# Reading a nanobody interface, replacement by replacement

The target, a signal peptide-containing protein (possibly a single domain of it): MKLKILTLTISTLMLLGGCTKQAEPEAAEVDYKAQFEESDRKIGEFLDQLDNPNTPQDVKVKILCHDYPEVYKTQYMPALIKISPKPYTEEKLLSDLKSATDYYKDAFGIKCNQ

The starting binder, a 124-residue nanobody: DVQLVESGGGLVQPGGSLRLSCAASGFTVNYYAMGWFRQAPGKEREFIGAISSFSDSTYYAVSEKGRFTISRDNSKNTLYLQMNSLRPEDTAVYYCAASEVVIRRLVRENVDYWGQGTLVTVSS

In silico complex, binder last:
């Protein structure tokens, strides 16, 4: 009689104390497609501003020297590597970023780290 | 071999519409930035608009006012240019273009592959 109840209590305690699942919050599914689409949208907005002749130079400097590289490196590139069937390397994609930003920097006479 | 073949050009009256096609072979159209340029007689080749790789994001030359729409059909490996409300100044050779640099906006200087062009004539 008492052993049966104690057994159940012990099992409950052990399950609660020892085998509780870690809610592994690792975004156990970072949605890389959604991350790519959102970062692609942000980069599109940067490009729209860079292509607009009315955009102030200081805004262009901020985009080229900080915002665009930041979104690209932390959001766009990691997502693209995960979702693309073409096997991009980080080296290739960083070279593409440099090419893209150098194009605008040359056009606008912008030097970063001034 | 990478090839881009435009079709659908021809004679059209002012105010008319025309759809151009660009059939791609040797690559998958959504892996590349792709777009349309045109060259009127005696003028430089000018950008019309493009579509981004991996997404359906489109962008157009500032002068475009929504008369032109770019789309692609991945199942047919084909890029399209829908032109509406055509004017005589739209008369030009129209070129399909593709670039391997996926993140930079498409400009004449970064095009890797050109089509041979298709003539559009807008005239009474």
């Amino acid at each position: 009689m008492k052993l049966k109840i104690l057994t159940l209590t012990i099992s409950t305690l052990m399950l609660l104390g020892g085998c509780t699942k870690q809610a592994e919050p690792e975004a156990a599914e970072v949605d890389y497609k959604a991350q790519f689409e959102e970062s692609d949208r942000k980069i599109g907005e940067f490009l729209d501003q860079l292509d607009n002749p009315n955009t102030p130079q200081d805004v262009k400097v901020k985009i080229l020297c900080h915002d665009y590289p930041e979104v690209y490196k932390t959001q766009y590139m990691p997502a693209l590597i995960k979702i693309s069937p073409k096997p991009y390397t980080e080296e290739k994609l960083l070279s593409d970023l440099k090419s893209a930003t150098d194009y605008y920097k040359d056009a606008f006479g912008i030097k970063c780290n001034q | 071999d990478v090839q881009l073949v435009e079709s659908g050009g021809g004679l059209v009256q002012p105010g008319g519409s025309l759809r151009l096609s660009c059939a791609a072979s040797g690559f998958t159209v959504n892996y590349y930035a792709m777009g349309w340029f045109r060259q009127a007689p005696g003028k430089e080749r000018e950008f019309i608009g493009a579509i981004s790789s991996f997404s359906d994001s489109t962008y157009y030359a500032v002068s475009e006012k929504g008369r032109f729409t770019i789309s692609r059909d991945n199942s047919k490996n084909t890029l399209y240019l829908q032109m509406n409300s055509l004017r005589p100044e739209d008369t030009a050779v129209y070129y399909c273009a593709a670039s391997e640099v996926v993140i930079r906006r498409l400009v004449r200087e970064n095009v890797d592959y050109w089509g041979q062009g298709t003539l559009v004539t807008v005239s009474s």

The site is mostly helical, with aromatic and aliphatic surfaces flanked by aspartates. The nanobody's CDR1 loop meets target Pro85, CDR2 lies by target Phe36 and Asp40, and CDR3 reaches target Leu47, Tyr76 and Asp96. Numbering runs sequentially along each chain and follows no antibody scheme.

All structures and binding effects here are computed from models, not measured. Each round is compared with the incumbent, the best design so far.

## Round 1

Evaluate phenylalanine 54 to histidine, serine 55 to glycine and arginine 104 to glutamate: better binder, worse binder, or equivalent? Far worse, by prediction.

In the starting design, Phe54 nestles among target Phe36, Leu80, Ser84 and Tyr88, Ser55 hydrogen-bonds to target Asp40, and Arg104 rests on target Ala100 and Tyr103. The variant cannot be placed reliably. Poorer packing, a missing hydroxyl and added negative charge near an acidic surface could all contribute.

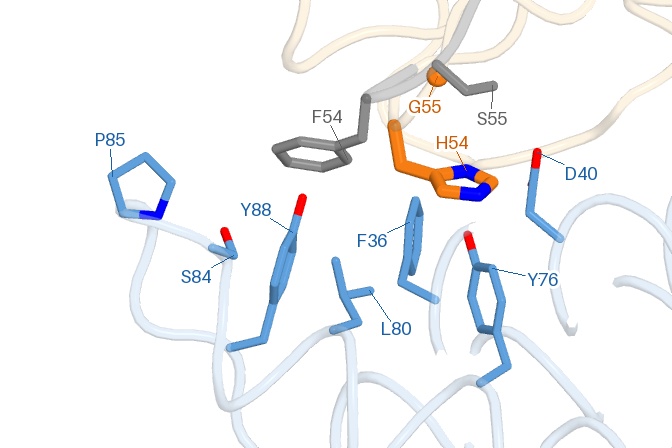
Phenylalanine 54 to histidine and serine 55 to glycine, overlaid on the earlier pose, with old side chains gray, new ones orange and target residues, including Phe36 and Asp40, blue. Only one of the repeated predictions is pictured each time, with dashes for its possible hydrogen bonds; some don't hold up in repeat predictions, and the text doesn't count them.

## Round 2

Suppose serine 57 to tyrosine and arginine 105 to glutamine are introduced: what happens to binding? It is predicted to weaken.

Ser57 hydrogen-bonds to target Asp40, while Arg105 lies along target Leu47 and forms salt bridges with target Asp48 and Asp51. Glutamine lacks that charge and tyrosine may crowd its neighbours, but no dependable structure emerges to test either idea.

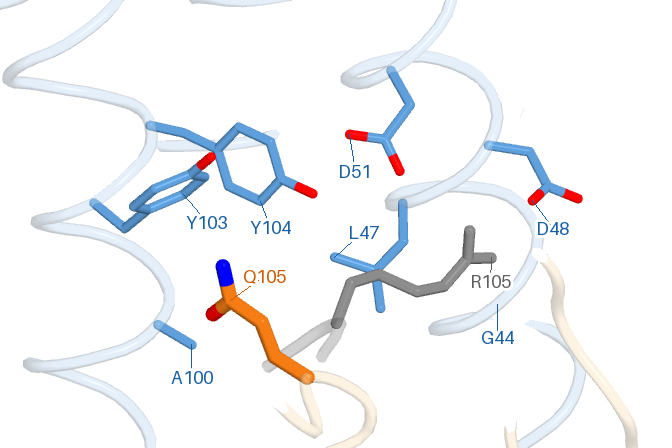
Arginine 105 to glutamine, near target Leu47, Asp48 and Asp51.

## Round 3

Does combining phenylalanine 54 to isoleucine, arginine 105 to lysine and valine 107 to asparagine improve binding, or is it a liability? It is a predicted liability.

The ring at 54 goes, the charged group at 105 changes shape, and a polar amide replaces the valine touching target Tyr103. The binder's placement becomes uncertain, and no single replacement can be blamed.

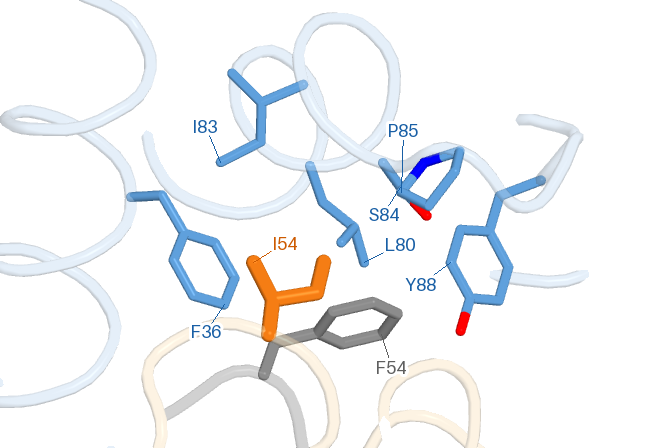
Phenylalanine 54 to isoleucine, near target Phe36, Leu80 and Tyr88.

## Round 4

Evaluate tyrosine 31 to threonine, phenylalanine 54 to glycine and isoleucine 103 to leucine: better, worse, or equivalent? A worse binder, as modelled.

Tyr31 leans on target Pro85. Ile103 fits among target Tyr72, Tyr76, Asp96, Leu97 and Ala100, with a backbone hydrogen bond to target Tyr68. The variant has no convincing fit, perhaps because it sheds so much aromatic surface.

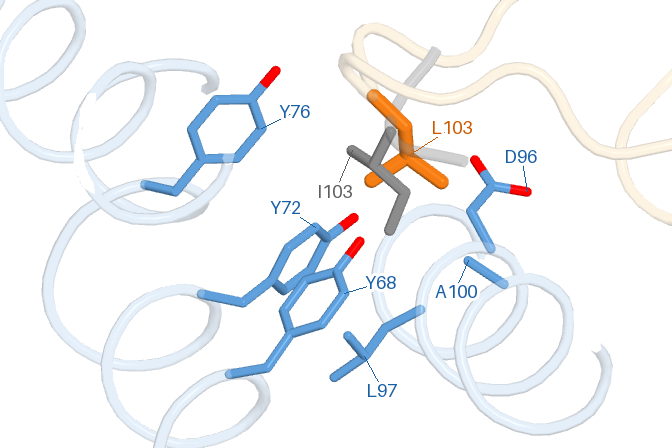
Isoleucine 103 to leucine, near target Tyr68, Tyr72 and Tyr76.

## Round 5

Suppose phenylalanine 54 to isoleucine comes with valine 107 to leucine: what happens? Little change in binding is predicted, so the incumbent stays.

Ile54 keeps target Phe36 and Leu80 but gives up target Ser84 and Tyr88, and Leu107 still meets target Tyr103. Val102 gains target Leu80, while the binder's Tyr31, Ser55 and Arg105 lose their links to target Pro85, Asp40 and Asp48, respectively. Staying hydrophobic may be what makes this pair tolerable.

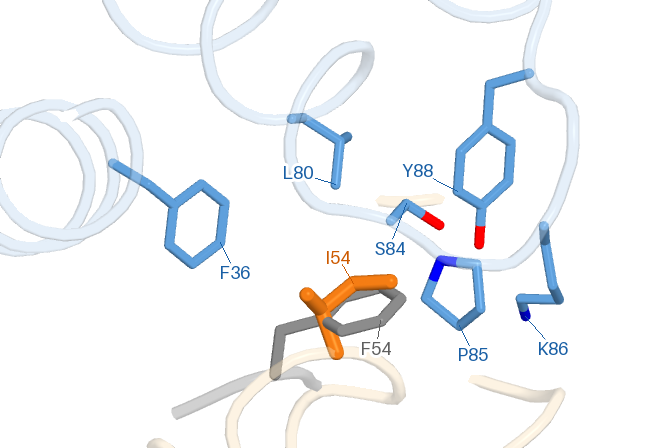
Phenylalanine 54 to isoleucine, near target Phe36, Leu80 and Ser84.

## Round 6

Does isoleucine 103 to tyrosine with arginine 104 to asparagine help binding or hurt it? Neither: the prediction is about level, and the pair is not kept.

The new tyrosine retains only target Asp96 and Ala100 from isoleucine's contacts. Asn104 leaves arginine's partners and just grazes target Gly44 and Leu47. Val102 picks up target Leu80, though the contacts do not fully explain the tie.

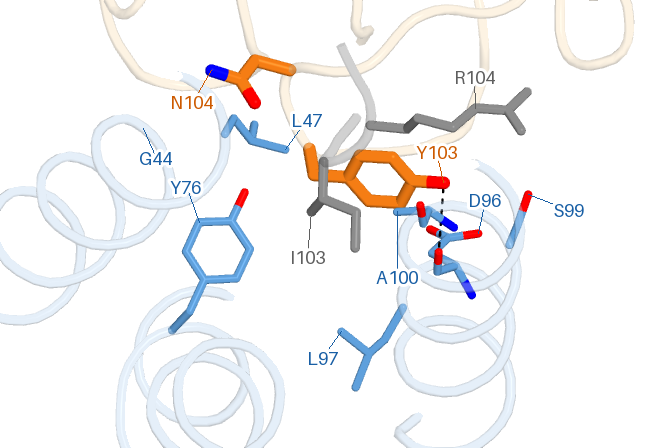
Isoleucine 103 to tyrosine and arginine 104 to asparagine, near target Leu47, Asp96 and Ala100.

## Round 7

Evaluate tyrosine 31 to valine: better, worse, or equivalent? Predicted binding is worse.

Tyr31 covers target Pro85, and aromatic rings often stack well against proline. Valine is probably too short to do the same, although its complex is too uncertain to show this.

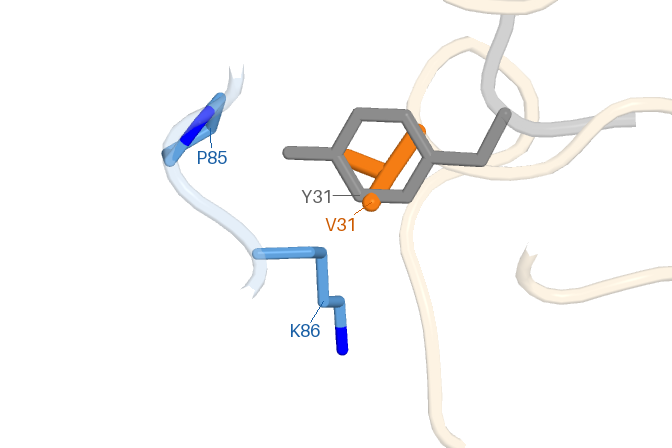
Tyrosine 31 to valine, near target Pro85 and Lys86.

## Round 8

Suppose phenylalanine 54 to asparagine, valine 102 to glycine and arginine 104 to glutamine arrive together: what happens? Binding is expected to weaken.

Asparagine is a poor match for Phe54's largely nonpolar surroundings, and glutamine removes a charge. Val102 only brushes target Tyr76 and Tyr88, but glycine could loosen CDR3. Without a trustworthy structure, these remain possibilities.

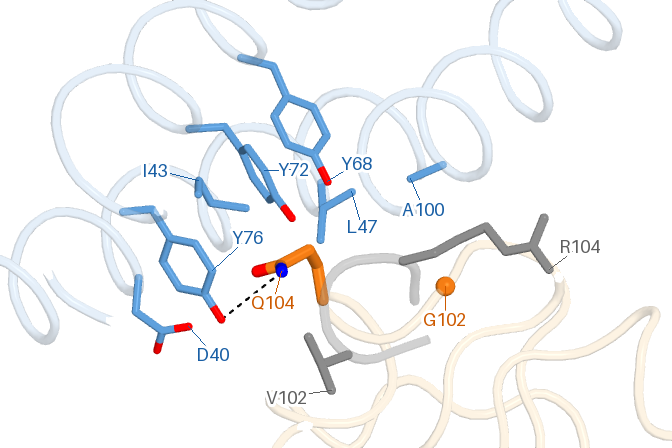
Arginine 104 to glutamine and valine 102 to glycine, near target Asp40, Tyr76 and Ala100.

## Round 9

Does serine 53 to methionine improve binding, or is it a liability? It improves predicted binding, and this variant becomes the incumbent.

Ser53, in CDR2, has no lasting contact, whereas Met53 lightly touches target Phe36, Tyr76, Leu80 and Tyr88. A flexible nonpolar chain plausibly suits that patch. Meanwhile Phe54 trades target Tyr88 for Pro85, Val102 gains target Leu80, and Arg105 loses its salt bridge to target Asp48.

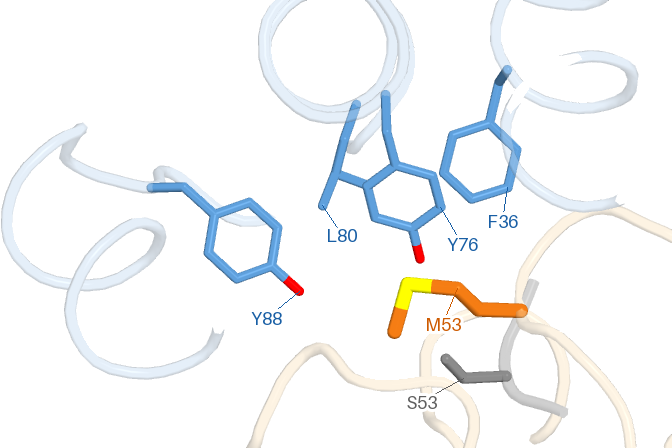
Serine 53 to methionine, near target Phe36, Tyr76, Leu80 and Tyr88.

## Round 10

Evaluate serine 57 to histidine with arginine 104 to proline: better, worse, or equivalent? A better binder, by prediction, and both carry forward.

In the incumbent's model, Ser57 only skims target Asp40, while Arg104 forms a salt bridge with it and lies against target Ile43 and Leu47. Afterwards, His57 rests on target Arg41, and Pro104 on target Ile43 and Tyr76. Some CDR3 packing is lost, but polar links form from binder Tyr32, Val102 and Arg105 to target Lys86, Tyr72 and Asp48, respectively. Either replacement could be responsible.

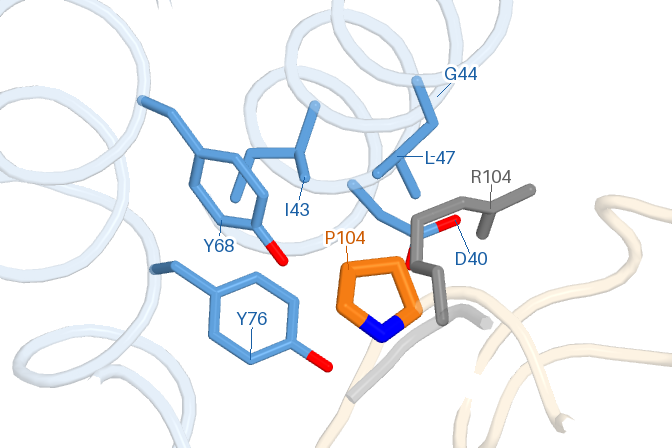
Arginine 104 to proline, near target Asp40, Ile43 and Tyr76.

## Round 11

Suppose serine 52 to glutamate is introduced: what happens? Modelled binding weakens.

Ser52 hydrogen-bonds to target Asp40. Glutamate puts a negative charge beside that aspartate, so repulsion is the likely cause. Met53 also loses target Phe36, and His57 loses target Arg41.

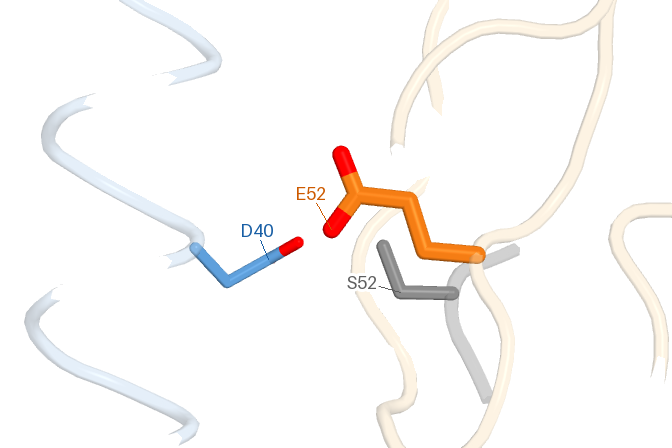
Serine 52 to glutamate, near target Asp40.

## Round 12

Is valine 102 to isoleucine an improvement or a liability? The prediction makes it a liability.

Either residue makes backbone hydrogen bonds to target Tyr72 and Asp96 and sits against target Tyr88 and Leu93. Met53 loses target Phe36, hinting that the extra carbon displaces a neighbour, but the contacts explain little.

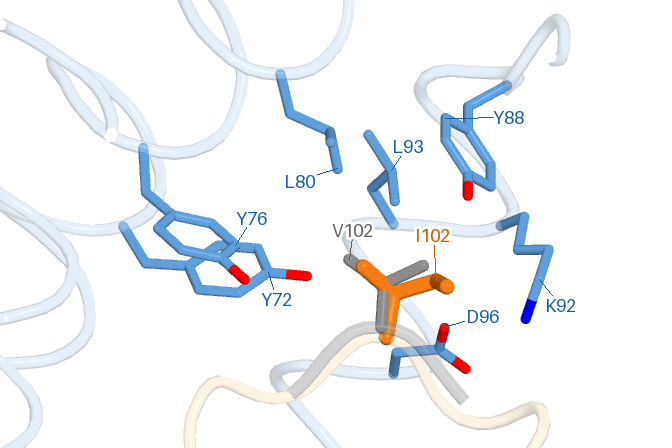
Valine 102 to isoleucine, near target Tyr72, Tyr88, Leu93 and Asp96.

## Round 13

Evaluate valine 101 to alanine: better, worse, or equivalent? Computed binding is better, and Ala101 joins the incumbent.

Val101 presses against target Asp96, whereas alanine scarcely reaches target Lys92 and Asp96. His57 gains contact with target Asp40. The binder may settle differently, but the local contacts offer no clear reason for the gain.

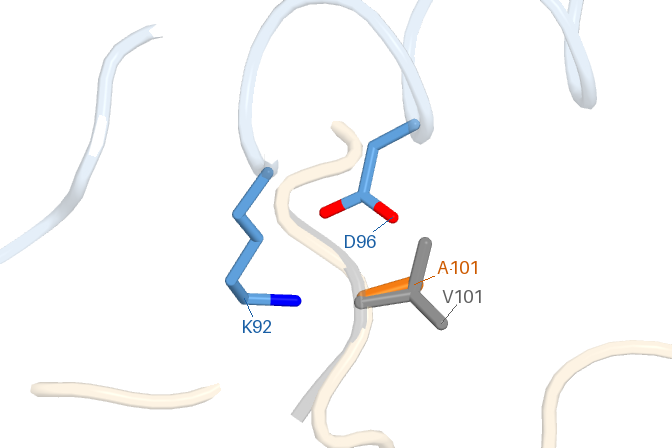
Valine 101 to alanine, near target Lys92 and Asp96.

## Round 14

Suppose the replacement is valine 102 to leucine: what happens? Binding is predicted to weaken sharply.

Leucine keeps valine's contacts and adds target Leu80 and Lys92, and Ile103 gains packing too. However, Ser55 and His57 lose their hold on target Asp40, and Glu100 loses a salt bridge to target Lys86. Extra bulk here may lever other parts of the interface apart.

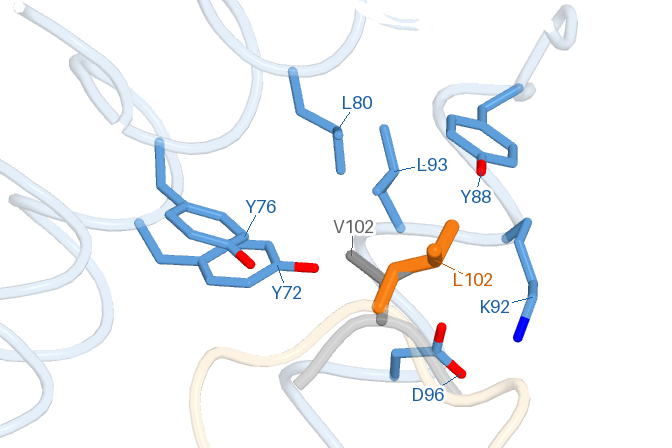
Valine 102 to leucine, near target Leu80, Tyr88, Lys92 and Leu93.

## Round 15

Do tyrosine 31 to threonine, valine 102 to arginine and proline 104 to arginine help binding or hurt it? They hurt predicted binding badly.

No reliable arrangement is found. The ring on target Pro85 goes, as does the proline against target Ile43 and Tyr76. A long, charged chain also seems ill suited to valine's place by target Tyr88 and Leu93, though the effects cannot be separated.

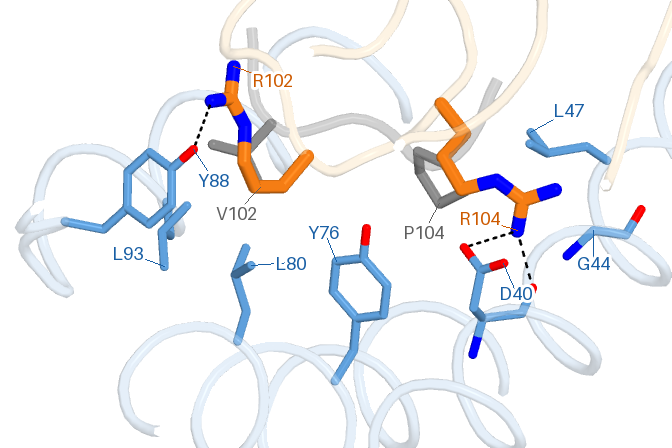
Valine 102 to arginine and proline 104 to arginine, near target Asp40, Tyr76 and Tyr88.

## Round 16

Evaluate tyrosine 59 to asparagine, alanine 101 to leucine and proline 104 to arginine: better, worse, or equivalent? A better binder, as modelled, and the new incumbent.

Tyr59 has no steady partner, but Asn59 hydrogen-bonds to the target's Gly44 backbone and Asp48 and touches its Leu47. Leu101 makes firmer contact with target Asp96 than alanine does. Arg104 exchanges proline's partners for target Leu47 and Asp40, forming a salt bridge with the aspartate and a hydrogen bond to its backbone.

These links may outweigh those lost from Arg105 to target Gly44 and Asp48 and from Val102 to target Tyr72. The credit belongs to the whole set.

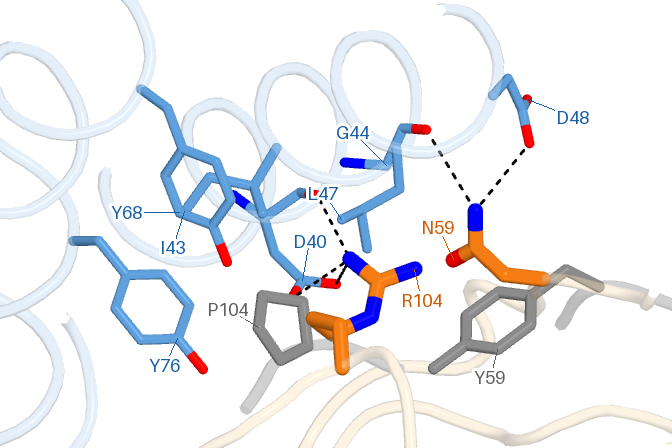
Proline 104 to arginine and tyrosine 59 to asparagine, near target Asp40, Gly44, Leu47 and Asp48.

## Round 17

Suppose valine 102 to isoleucine is made in this incumbent: what happens? Predicted binding falls steeply.

Ile102 keeps the backbone hydrogen bond to target Asp96 and still nestles among target Tyr76, Leu80, Tyr88 and Leu93, though no longer against the aspartate. A tight space is plausible, but such similar contacts do not explain so large a drop.

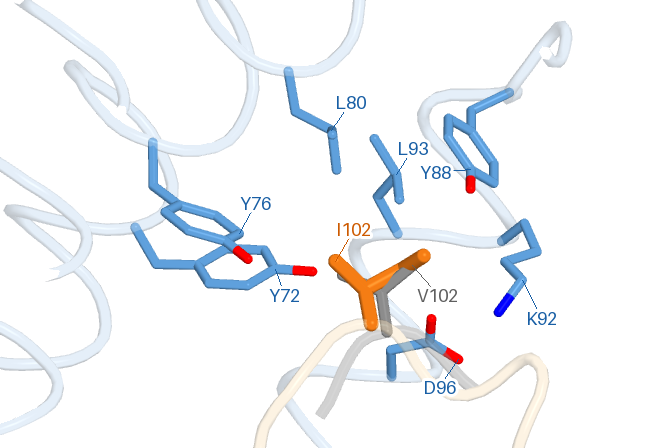
Valine 102 to isoleucine, near target Tyr76, Leu80, Tyr88 and Leu93.

## The resulting design

The best design overall comes from round 16: DVQLVESGGGLVQPGGSLRLSCAASGFTVNYYAMGWFRQAPGKEREFIGAISMFSDHTNYAVSEKGRFTISRDNSKNTLYLQMNSLRPEDTAVYYCAASELVIRRLVRENVDYWGQGTLVTVSS

It is predicted to bind far better than the start, with a confidently modelled interface. It carries serine 53 to methionine, serine 57 to histidine, tyrosine 59 to asparagine and valine 101 to leucine, with position 104 back at arginine.

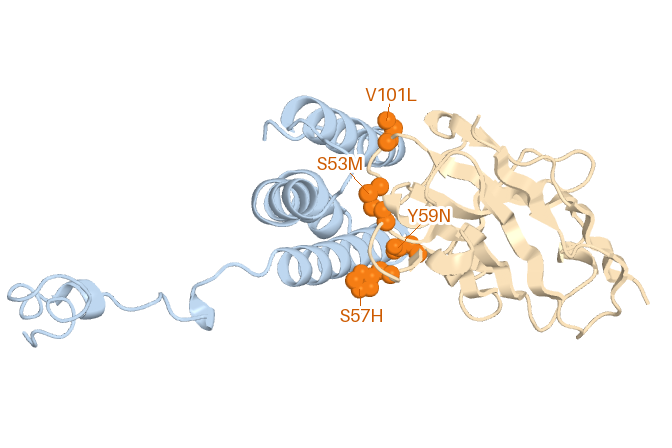
The final complex, target pale blue and binder pale orange, with side chains that differ from the start as orange spheres.

## What this target wants

The predictions favor hydrogen-bond donors and positive charge along the target's acidic helix. Binder Ser52, Ser55, His57 and Arg104 surround target Asp40, while Asn59 and framework Lys65 engage target Asp48. Proline also appears at binder position 104 in a favored pair, so arginine is not the only option.

For the target's nonpolar surfaces, they favor tyrosine at binder position 31, methionine at 53, a large hydrophobic residue at 54 and, most clearly, valine at 102. Binder Ile103, Arg105 and Val107 extend the packing to target Ala100, Leu47 and Tyr103, respectively. Binder position 101 follows no simple size rule, since alanine and leucine both appear in improved designs.

The predictions disfavor an acidic side chain beside target Asp40, a small residue at binder position 31, and anything larger than valine at 102, even when it adds contacts. Polar residues or glycine at binder position 54 also look risky, though that evidence comes only from combined replacements.